The target is a Streptomyces protein of the nitroreductase family, a deazaflavin-dependent oxidoreductase, and the sequence shown may be just one domain of it.

Target sequence: MTAEQDGDRDGTAEVALSPADWVARQAELYESSGGTKGTTQLGVPCLLMDYVGRRSGTVRRTVLMYGRDGEDYLIVASNGGSDRPPLWYLNLQANPEVQLRVETERFGAVAATLPAEEKARVWPGLVELFPRYGEYQAGTERDIPVVRLTRT

Starting design, a minibinder of 94 residues: MKNIKSIRFFKLTDKEVEKFIKEYNLEEFKEDILSLVKDLKELKKKYSKKIEKKIIEKLDKFQEKVDSDGRKALKQILISLKADLLDIIQKKED

The site on the target takes in a helix carrying D21, W22 and V23, a helical stretch with P131, R132, E135 and Y136, a strand with T62, and loop residues including A20, Q41, L42 and G80. The binder faces it with its fourth helix, part of its third, and a loop near its N-terminus. All structures and changes in binding described here come from computation, and none has been measured.

What happens with A to R at position 83? This alanine, in the binder's fourth helix, lies against the target's R132 and forms a backbone hydrogen bond with it.

Result: Predicted affinity is much lower, and the mutant has no reliable docked position. A long, positive side chain probably crowds this spot and may also repel R132.

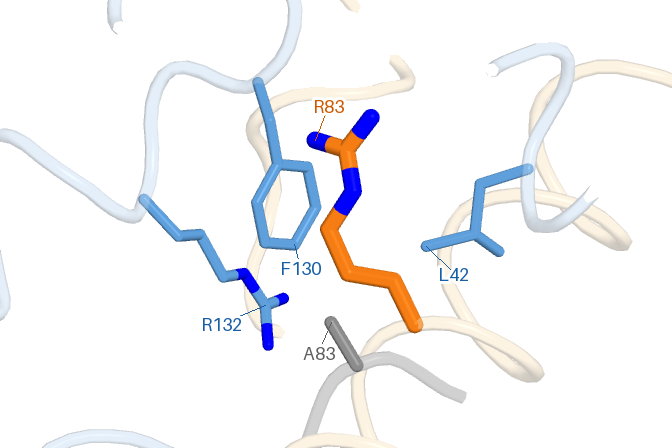
A to R at position 83 near the target's L42, F130 and R132, with the old side chain gray, the new one orange and target residues blue. In every panel, a dashed line is a polar contact in that particular model; some don't hold up in repeat predictions, and the text doesn't count them.

How about L to P at position 86? The leucine, on the same helix, packs against the target's W22 and Q41.

Result: Predicted affinity falls a long way, and no convincing complex emerges. Proline lacks leucine's reach and cannot donate a helical hydrogen bond, so both packing and helix probably suffer.

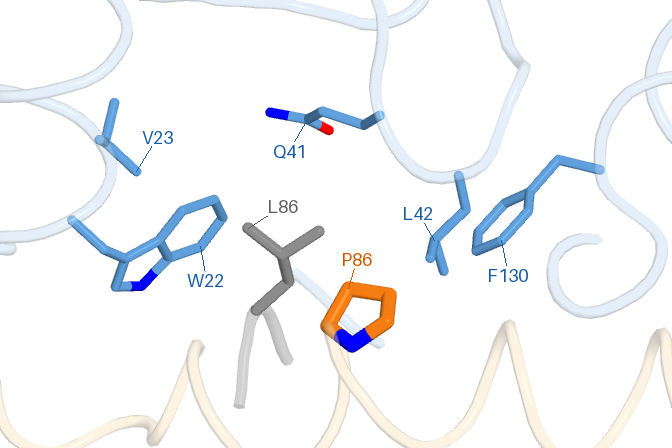
L to P at position 86, with the target's W22, V23, Q41, L42 and F130.

What if we combine E to F at position 52, D to E at position 84 and D to L at position 94? The binder's E52, in the third helix, touches the target's A20 and hydrogen-bonds to the backbone of D21 and W22. D84 forms a salt bridge with the target's R132, and the terminal D94 rests on the target's L87.

Result: This mutant has far lower predicted affinity and cannot be placed with confidence. Phenylalanine cannot make glutamate's hydrogen bonds, a plausible cost, but no substitution is tested separately.

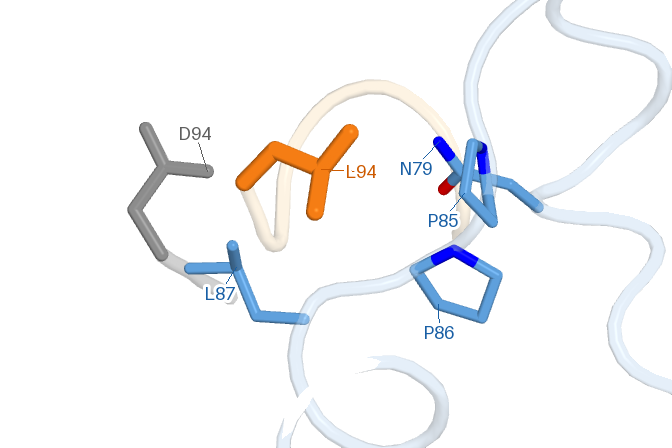
D to L at position 94, with the target's N79, P85, P86 and L87.

What does A to Q at position 83 do, where alanine sits against the target's R132?

Result: Predicted affinity is lower, and the binding arrangement is uncertain. Glutamine is neutral, so charge cannot be the whole problem at this position; a shortage of room is the likelier explanation.

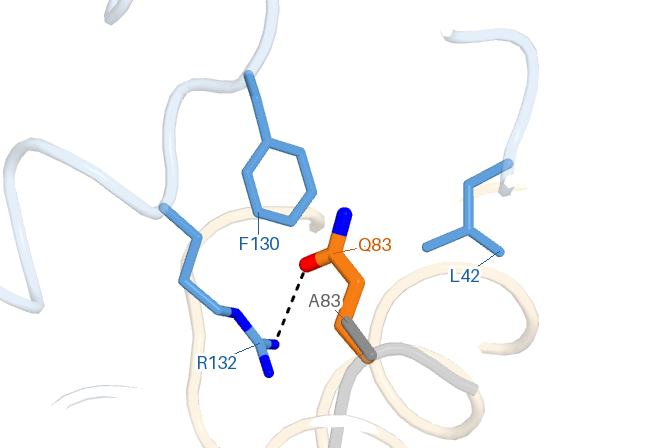
A to Q at position 83, with the target's L42, F130 and R132.

Now take E to D at position 52, L to A at position 86 and D to N at position 94. The old residues contact, in turn, the target's A20 to W22 stretch, its W22 and Q41, and its L87. What follows?

Result: Much lower affinity is predicted, with no dependable placement. Shorter side chains at 52 and 86 may fail to reach their partners, although the blame cannot be divided among the substitutions.

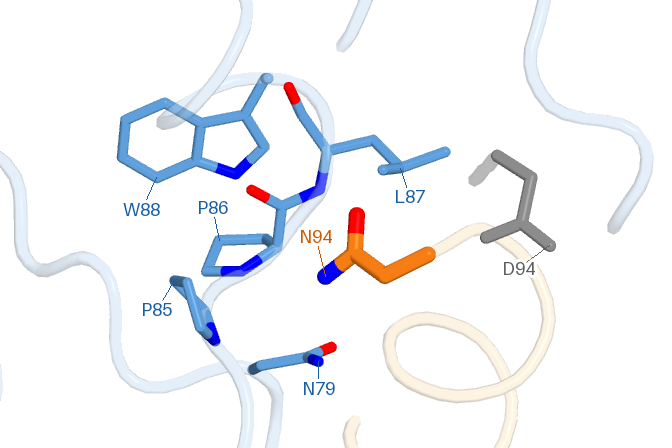
D to N at position 94, laid onto the earlier design's pose, with the target's N79, P85, P86, L87 and W88.

And A to W at position 83, which puts an aromatic ring where a methyl group meets the target's R132?

Result: Again predicted affinity is lower, and the model finds no trustworthy fit. Tryptophan can stack on arginine, but here there is probably no space to do so.

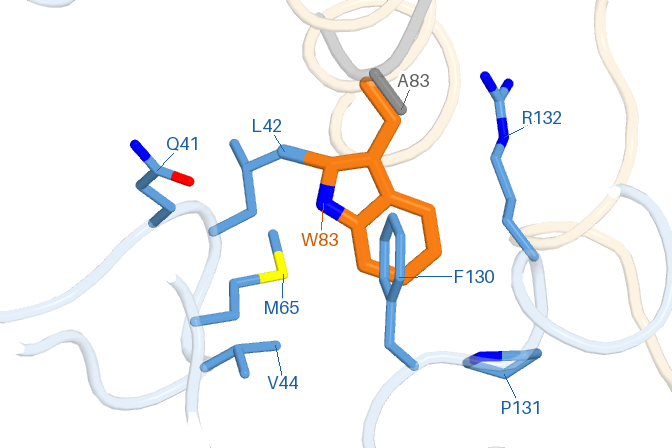
A to W at position 83, with target residues including L42, M65, F130 and R132.

What comes of I to M at position 7, K to R at position 82 and A to L at position 83? The binder's I7, in the N-terminal loop, and A83 each make a backbone hydrogen bond with the target's R132, while K82 lies on the target's L42.

Result: Predicted affinity drops steeply, leaving the pose unresolved. Leucine at 83 fits the pattern of crowding, but the other substitutions could contribute too.

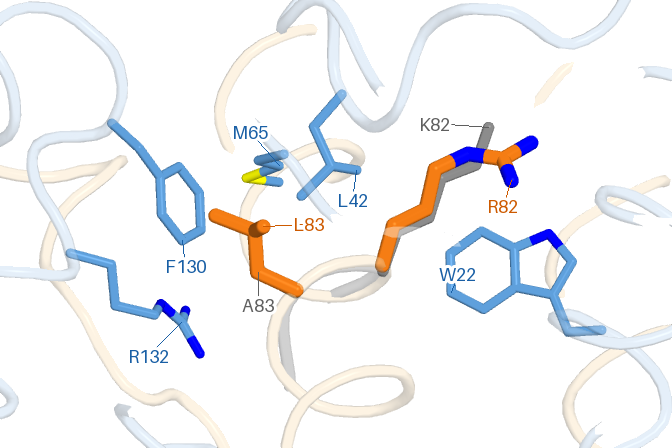
A to L at position 83 and K to R at position 82, laid onto the earlier design's pose, with the target's W22, L42, M65, F130 and R132.

Consider R to F at position 8, S to R at position 80 and E to Q at position 93. The binder's R8 packs on the target's Y136, S80 hydrogen-bonds to its R132, and E93 hydrogen-bonds to its S18 and T62. Where does this mutant land?

Result: Predicted affinity is about the same, so the starting design stays. F8 spreads over the target's R132, E135 and Y136, but R80 brings positive charge close to R132, and Q93 trades its hydrogen bonds for packing on V23. The binder's D94 gains hydrogen bonds, while its K49 loses a salt bridge to the target's D21. Gains and losses may cancel.

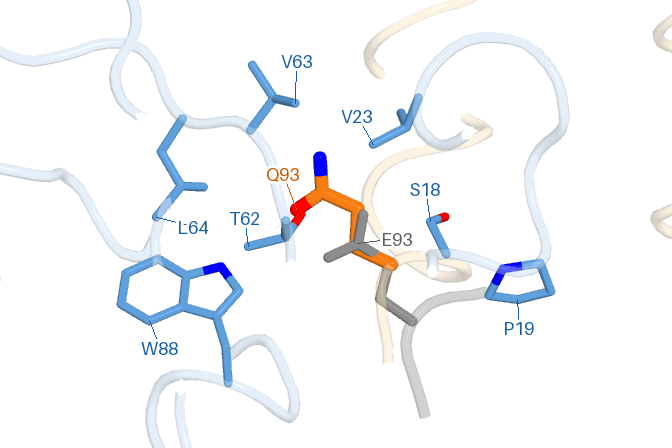
E to Q at position 93, with target residues including S18, V23 and T62.

What is the effect of L to D at position 85, a fourth-helix leucine resting on the target's W22?

Result: The mutant's predicted affinity is far lower, and it has no well-defined pose. Aspartate probably offers the tryptophan ring too little nonpolar surface, and burying its charge would be costly.

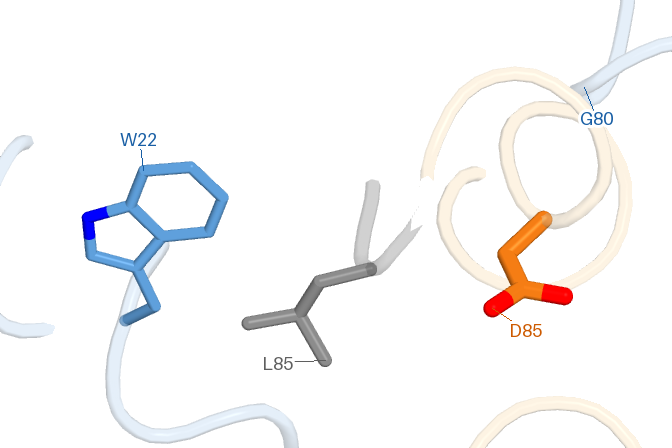
L to D at position 85, laid onto the earlier design's pose, with the target's W22 and G80.

How does A to E at position 83 fare, with an acid replacing the alanine that touches the target's R132?

Result: Predicted affinity is much lower, with no credible docking. Even a complementary charge does not help. Every replacement tried here is larger than alanine, which suggests limited space, although the losses do not follow size in order.

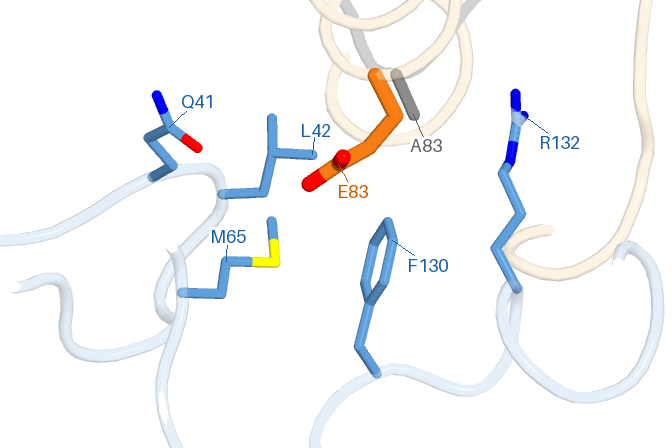
A to E at position 83, laid onto the earlier design's pose, with the target's Q41, L42, M65, F130 and R132.

What about R to Q at position 8, the loop arginine lying on the target's Y136?

Result: Predicted affinity is higher, and this mutant becomes the best design so far. Q8 packs on the target's R132 instead. Removing a positive charge near that arginine may explain the gain, which comes even though the binder's E52 and A83 lose their hydrogen bonds to the target.

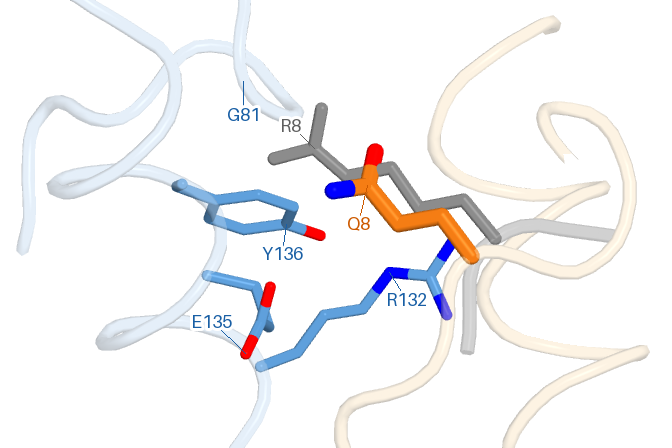
R to Q at position 8, with the target's G81, R132, E135 and Y136.

With Q8 in place, what does I to L at position 89 bring? In this design the isoleucine, on the fourth helix, touches the target's W22.

Result: Higher affinity is predicted, and L89 is carried forward. It covers the target's A20, W22 and V23. The binder's E52 also regains its hydrogen bonds, and its I79 meets the target's L42. Leucine branches farther from the backbone, which probably suits both the helix and this nonpolar patch.

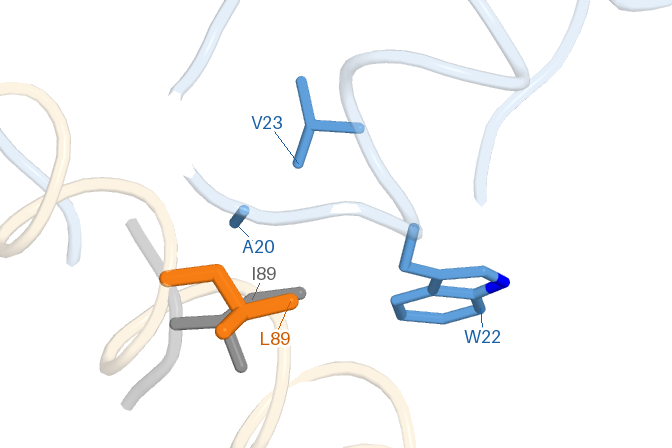
I to L at position 89, with the target's A20, W22 and V23.

What happens with D to P at position 84, the aspartate paired with the target's R132?

Result: Predicted affinity is far below that of the best design so far. P84 makes no lasting contact, and the binder's residues 6 to 8 lose their hold on the target's P131 and R132. A new salt bridge from the binder's D60 to the target's R25 does not compensate. The missing charge and a distorted helix could both be responsible.

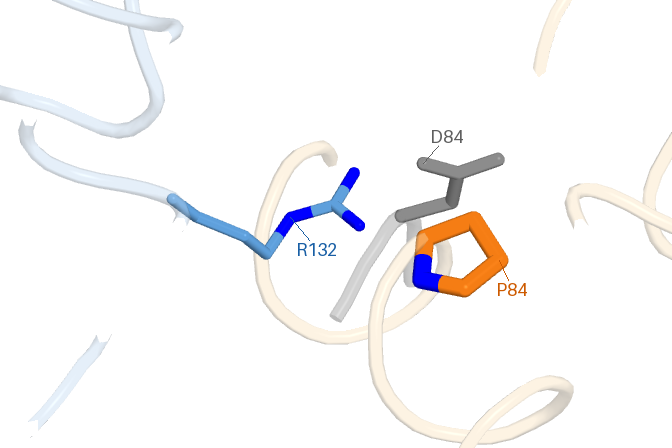
D to P at position 84, with the target's R132.

How do S to A at position 6, S to M at position 80 and D to E at position 87 act together? The binder's S6 touches the target's P131, and S80 makes a backbone hydrogen bond with R132. D87 forms a salt bridge with R132, hydrogen-bonds to Y136, and packs on the target's G80 and Y136.

Result: Predicted affinity rises, making this the best design so far, with all three substitutions kept. A6 reaches the target's E135 as well as P131, while M80 and E87 preserve their predecessors' contacts. The binder's A83 recovers its hydrogen bond with R132, though some packing by residues 82, 83 and 86 is lost. These small shifts do not reveal which substitution helps.

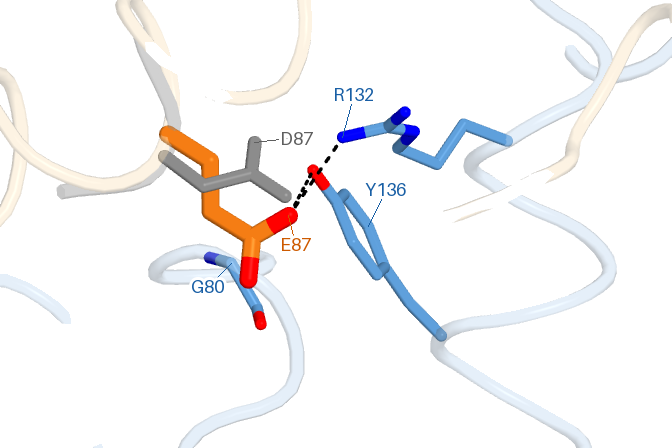
D to E at position 87, with the target's G80, R132 and Y136.

What does K to R at position 5 do, where a loop lysine leans on the target's P131?

Result: Predicted affinity is essentially unchanged, and lysine stays. Arginine makes the same contact with the same charge, so either seems to serve.

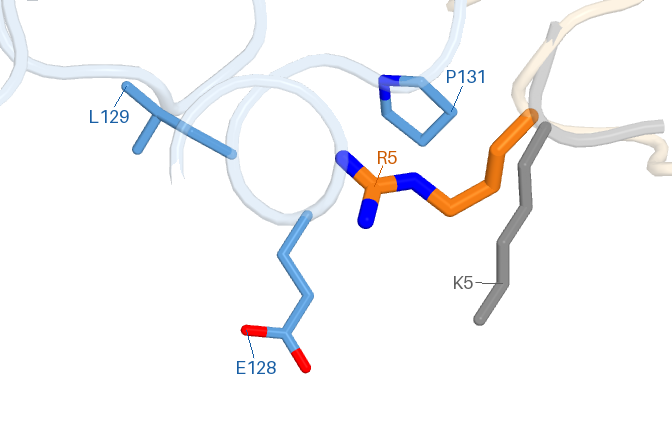
K to R at position 5, with the target's E128, L129 and P131.

And L to F at position 86, where leucine now packs on the target's Q41?

Result: Predicted affinity is much lower. F86 touches the target's W22, Q41 and L42, but the binder's E52 loses its hydrogen bonds to the backbone of D21 and W22. The rigid ring may push the partners out of register, so wider contact need not mean a better fit.

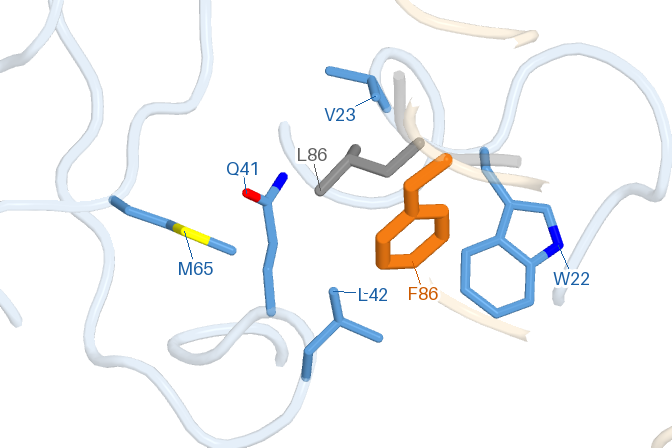
L to F at position 86, with the target's W22, V23, Q41, L42 and M65.

What follows from E to W at position 52? The glutamate packs on the target's A20 and D21 and hydrogen-bonds to the backbone of D21 and W22, despite lying near the negative charge of D21.

Result: There is a large fall in predicted affinity. W52 touches only the target's W22, and the binder's L89 slips off A20. Glutamate probably caps the exposed backbone NH groups at the start of the target's helix, a role worth more than relief from charge repulsion.

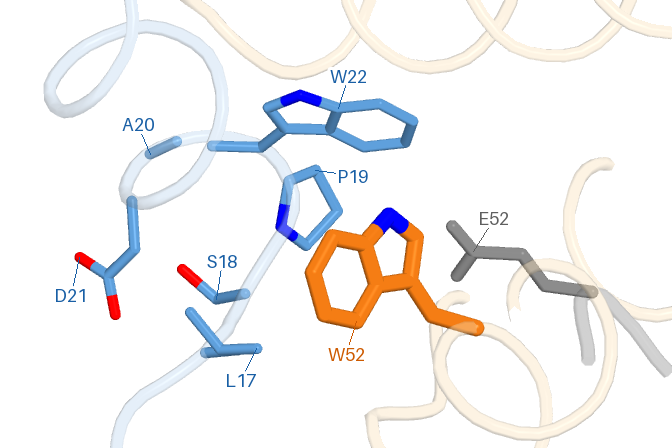
E to W at position 52, with the target's residues L17 to W22.

What of Y to P at position 47, S to D at position 48 and D to Q at position 94? In a binder loop, Y47 grazes the target's P19, A20 and D21, and S48 has no regular partner. D94 packs on the target's L87 and hydrogen-bonds to its backbone.

Result: Predicted affinity is lower, and the mutant is set aside. Neither P47 nor D48 holds a contact, and Q94 only brushes the target's N79 and R84 to P86. The binder's K91 gains packing on the target's S82, but its E93 loses the hydrogen bond to T62. A loosened C-terminus or an altered loop could be the cause.

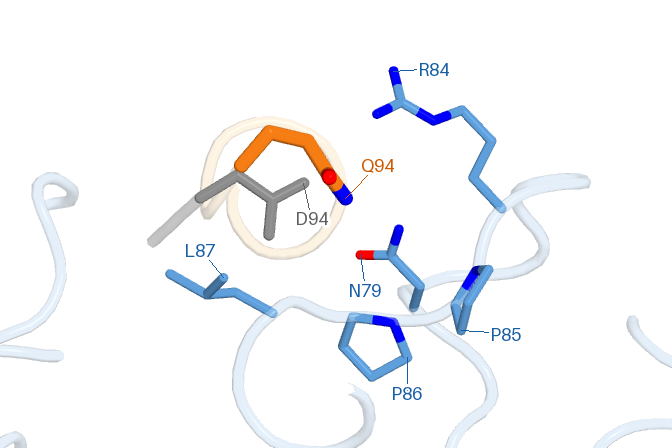
D to Q at position 94, with the target's N79, R84, P85, P86 and L87.

The best design overall carries S to A at position 6, R to Q at position 8, S to M at position 80, D to E at position 87 and I to L at position 89. Its predicted affinity is far higher than that of the start, and its interface is modelled with confidence.

Final sequence: MKNIKAIQFFKLTDKEVEKFIKEYNLEEFKEDILSLVKDLKELKKKYSKKIEKKIIEKLDKFQEKVDSDGRKALKQILIMLKADLLEILQKKED

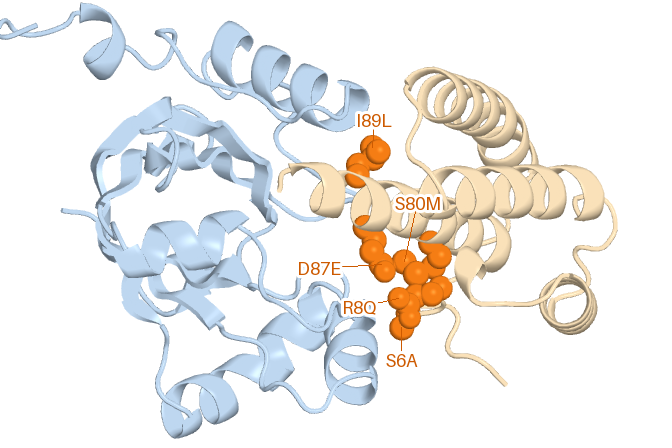
The whole final complex, with the target pale blue, the binder pale orange and the side chains that differ from the start as orange spheres.

So what does this target want? Around its R132, the predictions favor acids at binder positions 84 and 87, a small alanine at 83, and neutral glutamine over arginine at 8. Alanine at 6, methionine at 80 and glutamate at 87 are supported only as a set. Around the target's W22 and Q41, they favor leucines at binder positions 85, 86 and 89, with glutamate at 52 to accept hydrogen bonds from the target's backbone. Position 5 takes lysine or arginine.

The predictions argue against enlarging position 83, putting proline at 84 or 86, placing an acid at 85, and bringing bulky aromatics to 52 or 86.